# Side-chain swaps in a minibinder against an HPt domain

## The starting design

The starting design is a 93-residue helical minibinder, and its target is an HPt domain-containing protein.

Target sequence: MTDKPHLDEEALAELQDVMEDEFEVLIQTYLADSRTRLDSLRQNLEAGDADAFAKTAHSFKGSCINIGAPCLGALCMEAEQAGKAGNLDEAEPIVEAIEVEFSEVTTRLKSFGEST

Starting binder sequence: QFFFRPFRRAFRAIARILRKVKKILELLVEVIIILILSVDDEEGKEEVEDLFDEAEEKVKDDPDSDEAKRLIDEAKDEFEEEFDEYLRDYLNQ

The predicted pose of the binder on its target:
């Protein structure tokens, strides 16, 4: 988990090249959507809804990989697997790790957009 | 491997369009956002297909409309292929 980069800068550079001035819209949309998905993971965990937890984690994983956030994506994969296995007892520390990594990704994505 | 992106071919096809046809930028940016946020159901698929159809409508009277339509059709076809591949991979687990 910890040996993956926070951002895949090659992927982000490709997105930035294609989207030009709209790249910032993509970043802000991704961050807002990710906040919503993270809040949903918390709600699913509190409700004991393992199926909804796994589904939310799956889609969150996908968007992380697509934007170029492989570390966060790997954490979301761990969350998805915990939900599929019904192991919500182990999900709390995974969600905490997701929150920490999401904060790091947020900072780095905002800096990436500003440096170009 | 960090890049397991189910819509990589569709994304690249859209990029080719945007380098040539700027009037549909907003529509195709919306498609890119949906692809990045991981389309995984029929409602999302239909939304993407509707955006491609709207893009074709916007370019139908342009001087280069035949080439623009061809590029948009190619992107739509790549999306549909990758959606089917993604759905198969997802349902097998």
């Amino acid at each position: 988990m910890t040996d993956k980069p926070h951002l895949d800068e090659e992927a982000l550079a490709e997105l930035q090249d294609v989207m030009e001035d709209e790249f910032e819209v993509l970043i802000q949309t991704y961050l807002a959507d990710s906040r919503t998905r993270l809040d949903s993971l918390r709600q699913n965990l509190e409700a004991g809804d393992a199926d909804a937890f796994a589904k939310t984690a799956h889609s969150f994983k996908g968007s992380c990989i697509n934007i170029g956030a492989p570390c966060l994506g790997a954490l979301c994969m761990e969350a998805e697997q915990a939900g599929k296995a019904g192991n919500l007892d182990e999900a709390e520390p995974i969600v905490e790790a997701i929150e920490v990594e999401f904060s790091e990704v947020t900072t780095r994505l905002k800096s990436f957009g500003e440096s170009t | 491997q960090f890049f397991f992106r189910p819509f990589r071919r569709a994304f690249r096809a859209i990029a080719r369009i945007l380098r040539k046809v700027k009037k549909i930028l907003e529509l195709l940016v919306e498609v890119i956002i949906i692809l990045i946020l991981s389309v995984d159901d029929e409602e999302g698929k239909e939304e993407v297909e509707d955006l491609f159809d709207e893009a074709e409508e916007k370019v139908k009277d342009d001087p280069d409309s035949d080439e623009a339509k061809r590029l948009i059709d190619e992107a739509k076809d790549e999306f549909e292929e990758e959606f089917d591949e993604y759905l198969r991979d997802y349902l097998n687990q």

Every structure and outcome here is computed rather than measured, with effects on binding estimated from models of the complex.

The binder sits on a largely helical surface. Its first helix lays Phe11 and Ala15 against the target's Val18, while its Arg12, Arg19 and Lys22 form salt bridges with the target's Glu14, Asp17 and Glu20. Its second helix presents a nonpolar face, including Val29, Ile32, Ile33, Ile36 and Leu37, and ends in hydrogen bonds to the target's Arg37, Ser63 and Asn66. Farther along the chain, binder Tyr90 rests on target His58.

Each variant is built from, and compared with, the best design so far, called the current lead.

## Phenylalanine 11 to glutamine

Binder Phe11, in the first helix, packs against the target's Glu14, Leu15 and Val18. With glutamine in its place, predicted affinity falls. The variant has no reliably modelled pose, so its contacts are unknown, but a polar amide is probably a poor cover for leucine and valine side chains.

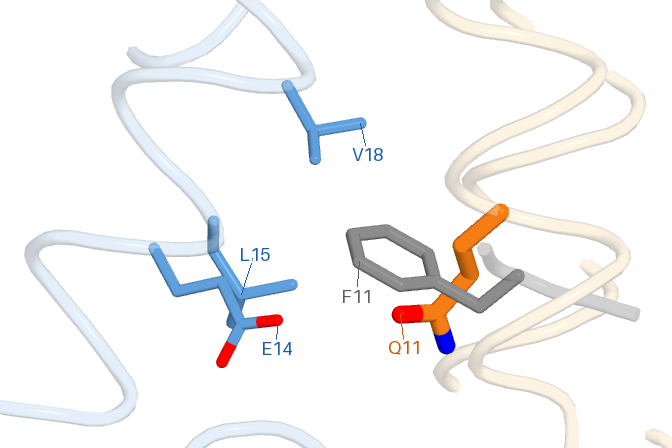
Binder phenylalanine 11 to glutamine beside target Glu14, Leu15 and Val18, with the old side chain gray, the new one orange and target residues blue. Throughout, dashed lines are the polar contacts of just the one model drawn; the discussion ignores those that don't recur across predictions.

## Leucine 37 to proline

Near the end of the second helix, binder Leu37 lies on the target's Tyr30 and Asp33 and makes a backbone hydrogen bond to target Arg37. Proline here gives a predicted loss and leaves the placement uncertain. It lacks both leucine's reach and a backbone NH, so packing and local helix geometry may each suffer.

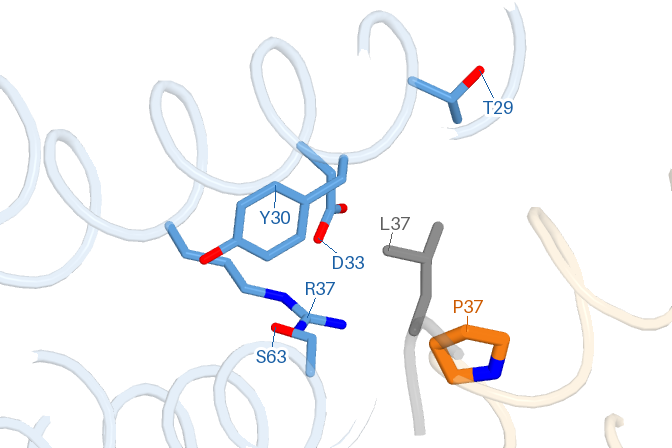
Leucine 37 to proline, overlaid on the earlier pose, near target Tyr30, Asp33 and Arg37.

## Proline 6 to alanine, phenylalanine 11 to tyrosine, leucine 35 to tyrosine

In the binder's opening loop, Pro6 only grazes target Asn66. Binder Phe11 covers the target's Leu15 and Val18, and binder Leu35 hydrogen-bonds to target Asn66 through the backbone. When all three change, predicted affinity falls sharply, and no dependable pose emerges. A hydroxyl at position 11 might be awkward to bury, but a looser loop or a bulkier residue 35 could equally be responsible.

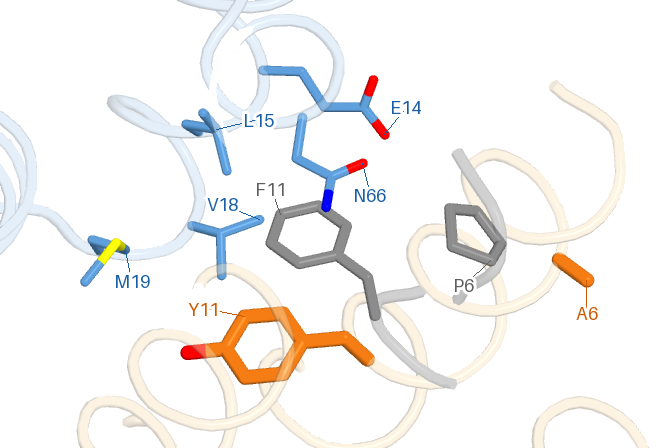
Phenylalanine 11 to tyrosine and proline 6 to alanine, overlaid on the earlier pose, near target Leu15, Val18 and Asn66.

## Isoleucine 36 to histidine

Binder Ile36 nestles among the target's Leu15, Leu26, Asn66 and Ile67, with a backbone hydrogen bond to Asn66. Predicted affinity is lower with histidine, and the models cannot place the binder with confidence. This mostly aliphatic pocket likely suits a branched hydrocarbon better than a flat, polar ring.

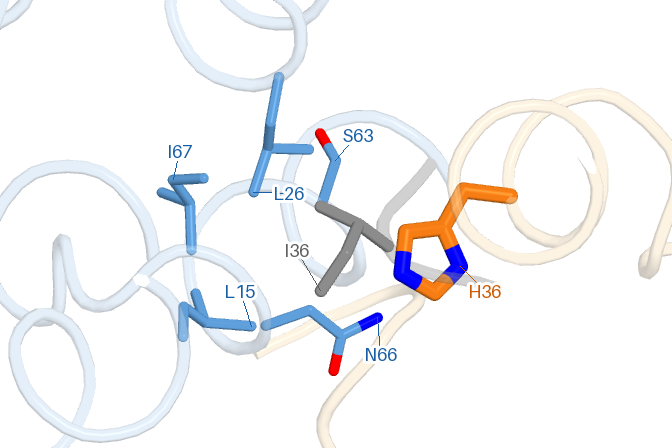
Isoleucine 36 to histidine, overlaid on the earlier pose, among target Leu15, Leu26, Asn66 and Ile67.

## Phenylalanine 3 to aspartate

Binder Phe3 reaches from the opening loop to target Ala11. Swapping it for aspartate brings a large predicted loss, with no trustworthy pose. The swap removes an aromatic ring and puts a negative charge near the target's Asp8 and Glu10, where repulsion is plausible.

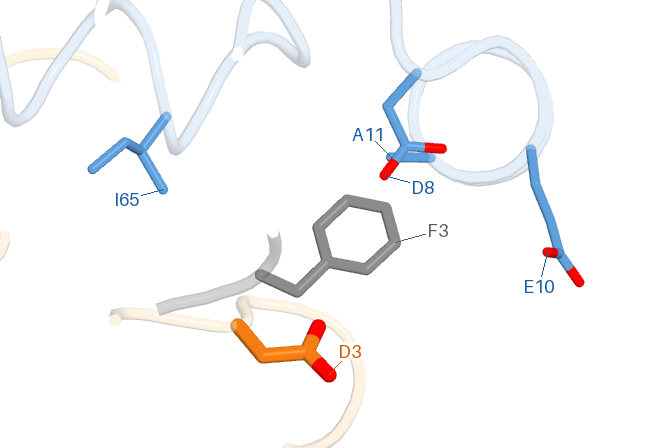
Phenylalanine 3 to aspartate near target Asp8, Glu10, Ala11 and Ile65.

## Lysine 22 to arginine, glutamate 42 to aspartate, lysine 60 to serine

Binder Lys22, in a loop, forms a salt bridge with target Glu20, while Glu42 and Lys60 in the binder's third helix have no lasting target contact. Together, these swaps leave predicted affinity essentially unchanged, and they are not kept.

The new Arg22 only brushes Glu20, and the other two positions stay clear of the target. Target Asn66 loses its hydrogen bond to binder Ser38 but gains packing from binder Pro6. Either the salt bridge contributes little or the changes offset one another.

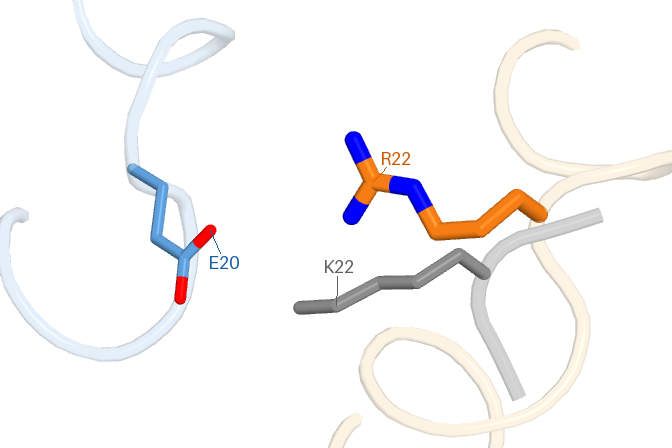
Lysine 22 to arginine beside target Glu20.

## Phenylalanine 3 to asparagine

Binder Phe3, which rests on target Ala11, now becomes a neutral amide. Predicted affinity falls, and the pose is unresolved. Since asparagine carries no charge, repulsion cannot be the whole story at this position. The missing ring probably matters too, with aspartate's charge adding a further penalty.

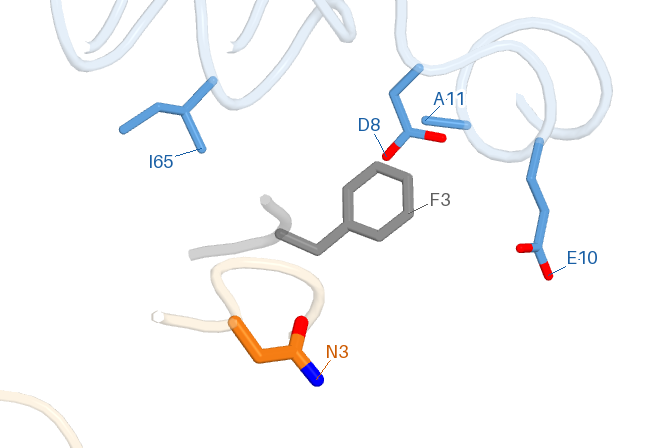
Phenylalanine 3 to asparagine near target Asp8, Glu10, Ala11 and Ile65.

## Isoleucine 33 to valine

In the second helix, binder Ile33 packs against the target's Leu26 and Thr29. Shortening it by one carbon produces a predicted loss. No reliable pose shows what changes, but valine retains the branching and nonpolar character, which suggests that the extra reach of isoleucine counts.

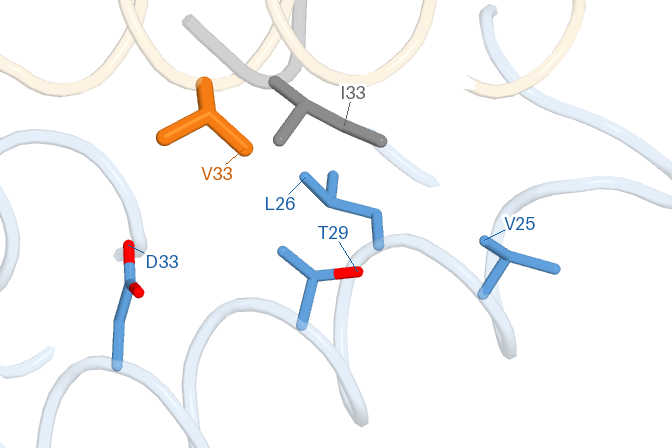
Isoleucine 33 to valine facing target Val25, Leu26, Thr29 and Asp33.

## Phenylalanine 11 to proline

This swap replaces the binder ring that lies across the target's Glu14, Leu15 and Val18. Predicted affinity is much lower, and the binder finds no convincing placement. Like glutamine, proline gives up the broad aromatic surface. It also interrupts helical hydrogen bonding, which may explain the larger penalty.

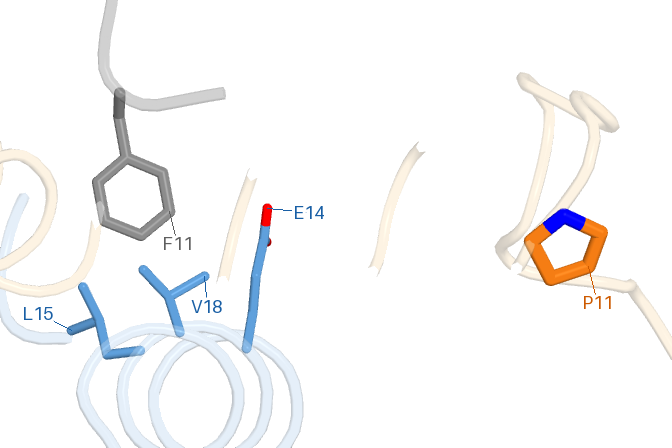
Phenylalanine 11 to proline, overlaid on the earlier pose, beside target Glu14, Leu15 and Val18.

## Leucine 37 to tyrosine

Binder Leu37, which contacts the target's Tyr30, Asp33 and Arg37, is exchanged for a larger, aromatic residue. The result is a predicted loss, again without a dependable pose. Taken with the proline variant, this suggests that the site favors leucine's particular size and shape.

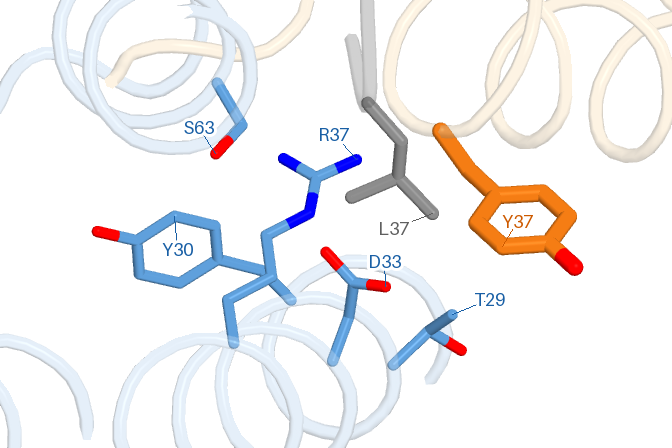
Leucine 37 to tyrosine, overlaid on the earlier pose, near target Tyr30, Asp33 and Arg37.

## Arginine 12 to leucine, isoleucine 32 to valine, leucine 35 to glutamine

Binder Arg12 pairs with target Glu14, binder Ile32 packs on target Met19, and binder Leu35 makes a backbone hydrogen bond to target Asn66. With all three swapped, predicted affinity falls steeply and the pose becomes uncertain. The variant removes a positive charge, trims a packing residue and makes a nonpolar position polar, so the cost cannot be assigned to any one swap.

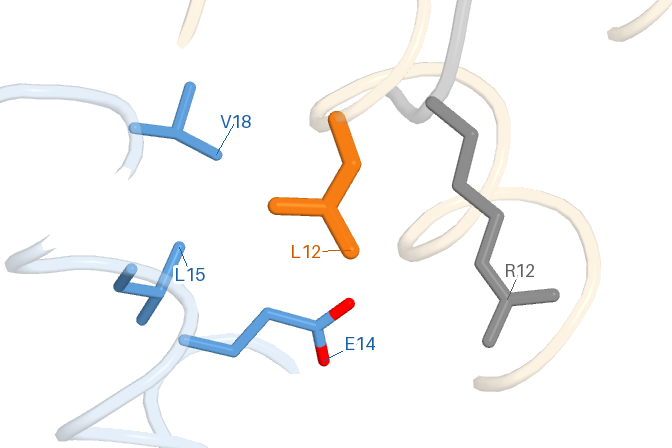
Arginine 12 to leucine near target Glu14, Leu15 and Val18.

## Valine 31 to isoleucine

Binder Val31 belongs to the second helix and makes no consistent contact with the target. With isoleucine, predicted affinity rises, and this variant becomes the current lead.

Ile31 does not engage the target either. Some packing even disappears: binder Phe11 with target Glu14, binder Val29 with target Met19, and binder Ile36 with target Leu15. The contacts do not explain the result, though better packing within the binder is one possibility.

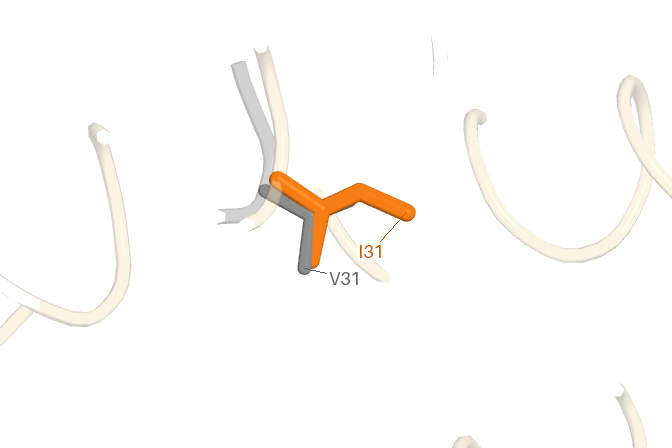
Valine 31 to isoleucine, with no target residue close enough to draw.

## Phenylalanine 3 to tyrosine

In the current lead, binder Phe3 makes only glancing contact with target Ile65. Adding a hydroxyl leaves predicted affinity about level, and the swap is not adopted. Tyr3 has no persistent target contact. Its tolerance, set against aspartate and asparagine in the earlier lead, hints that a ring is useful here, although direct packing does not account for this.

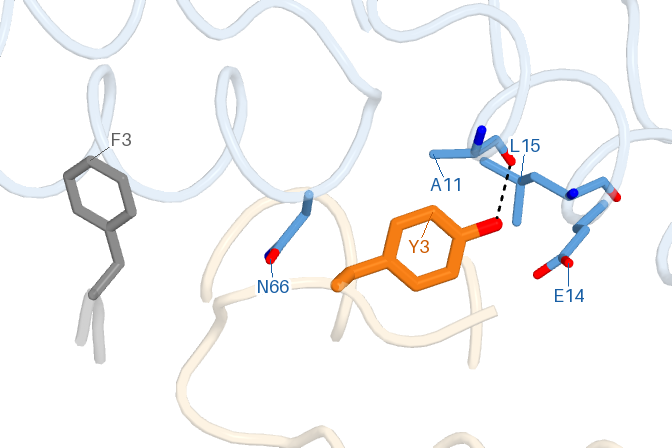
Phenylalanine 3 to tyrosine, with the old binder overlaid on the new pose, and target Ala11, Glu14, Leu15 and Asn66.

## Phenylalanine 4 to methionine, arginine 5 to lysine, leucine 37 to glutamine

In the binder's opening loop, Phe4 has no steady partner on the target and Arg5 just reaches target Asn66. Binder Leu37 still contacts the target's Tyr30, Asp33 and Arg37. The combination gives a large predicted loss and no reliable pose. Losing leucine's nonpolar packing is a likely contributor, given the other swaps at position 37, but the loop changes may share the cost.

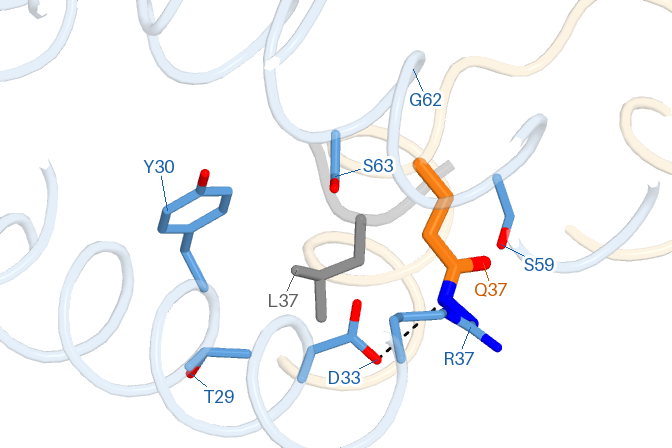
Leucine 37 to glutamine near target Tyr30, Asp33, Arg37 and Ser63.

## Phenylalanine 3 to tyrosine, leucine 35 to isoleucine, tyrosine 86 to phenylalanine

Binder Phe3 skims target Ile65, binder Leu35 holds its backbone hydrogen bond to target Asn66, and Tyr86 in the binder's fourth helix packs on target His58. With these swaps, predicted affinity is much higher. The variant becomes the current lead, carrying all three along with Ile31.

The binder shifts on the target. Its Tyr3 now packs on target Pro5, its Ile35 keeps the backbone bond, and its Phe86 lies against the target's Gly62, Ile65 and Asn66. Binder Arg5 gains packing on target Ala11 and a salt bridge with target Glu14, while binder Pro6 meets target Ile65.

Without a hydroxyl to bury, the ring at position 86 may settle more easily over glycine and isoleucine. No variant isolates that swap or Ile35, however, and Tyr3 alone made little difference, so the credit belongs to the combination.

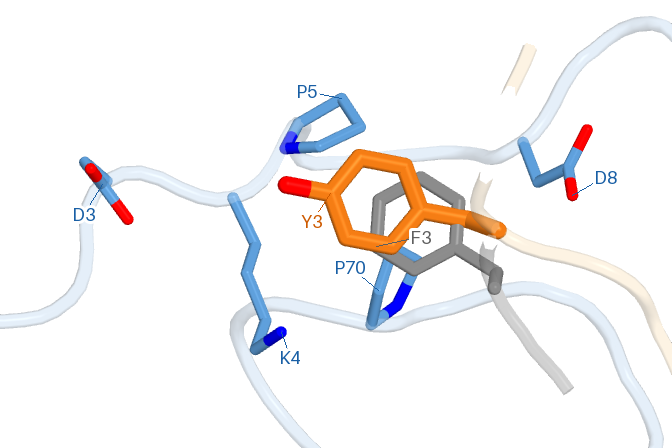
Phenylalanine 3 to tyrosine, with the old binder overlaid on the new pose, near target Lys4, Pro5, Asp8 and Pro70.

## Proline 63 to glutamate

Binder Pro63 sits in a loop with no regular target contact. Glutamate here brings a predicted loss, so proline stays. The new side chain also remains clear of the target, yet binder Phe86 loses its packing on target Gly62. The effect seems indirect: proline may stiffen a loop that helps position the fourth helix.

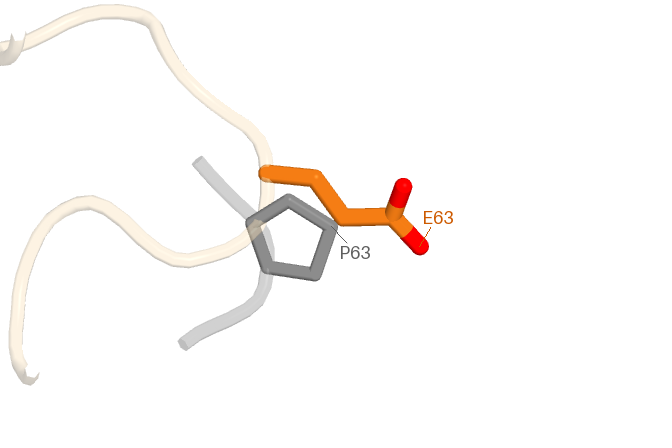
Proline 63 to glutamate, with no target residue within drawing range.

## Valine 29 to leucine

Binder Val29, in the second helix, packs against target Glu22. Predicted affinity is lower with leucine, and the current lead stands. Leu29 reaches target Met19 as well as Glu22, but binder Arg12 loses its salt bridge with target Glu14, and binder Ile33 leaves target Leu26. The longer side chain may nudge the binder away from more valuable contacts.

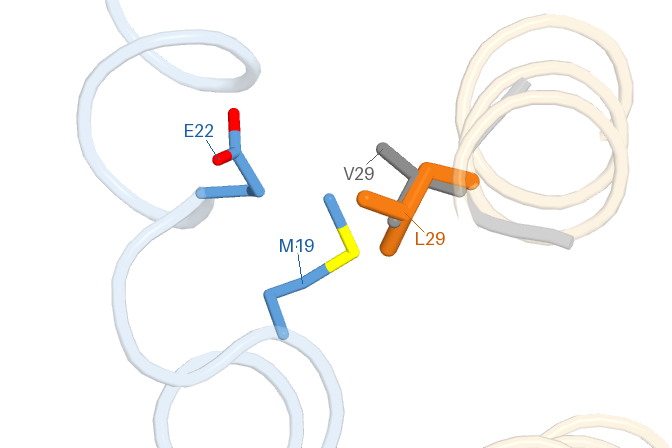
Valine 29 to leucine beside target Met19 and Glu22.

## The final design

The best design overall combines phenylalanine 3 to tyrosine, valine 31 to isoleucine, leucine 35 to isoleucine and tyrosine 86 to phenylalanine. Its interface is confidently modelled, and its predicted affinity is much higher than that of the starting design.

Final binder sequence: QFYFRPFRRAFRAIARILRKVKKILELLVEIIIIIILSVDDEEGKEEVEDLFDEAEEKVKDDPDSDEAKRLIDEAKDEFEEEFDEFLRDYLNQ

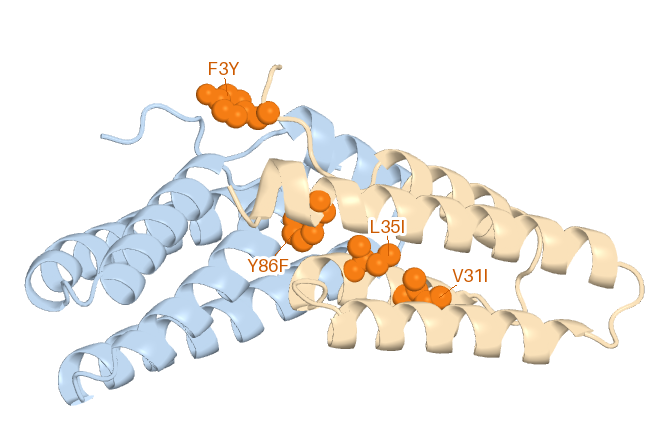
The whole final complex, with the target pale blue, the binder pale orange and side chains that differ from the start as orange spheres.

## What this target wants from a binder

The predictions favor closely fitted nonpolar side chains at the center of the interface: binder Phe11 over target Leu15 and Val18, binder Ile33 on target Leu26 and Thr29, binder Ile36 among target Leu15, Leu26 and Ile67, and binder Leu37 against target Tyr30. Size appears to matter in both directions, since shortening Ile33 and lengthening Val29 each lower predicted affinity.

Around this center, the favored model has binder Arg5, Arg8 and Arg12 paired with target Glu14, backbone hydrogen bonds from binder residues 35 and 36 to target Asn66, and binder Phe86 over target Gly62 and Ile65. These features are not tested one by one. The predictions also favor an aromatic ring at binder position 3, and Ile31 and Pro63 away from the interface.

They argue against polar replacements for the central packing residues, proline at binder positions 11 and 37, and small polar or acidic residues at position 3. An added contact is favored only if the rest of the interface stays well seated.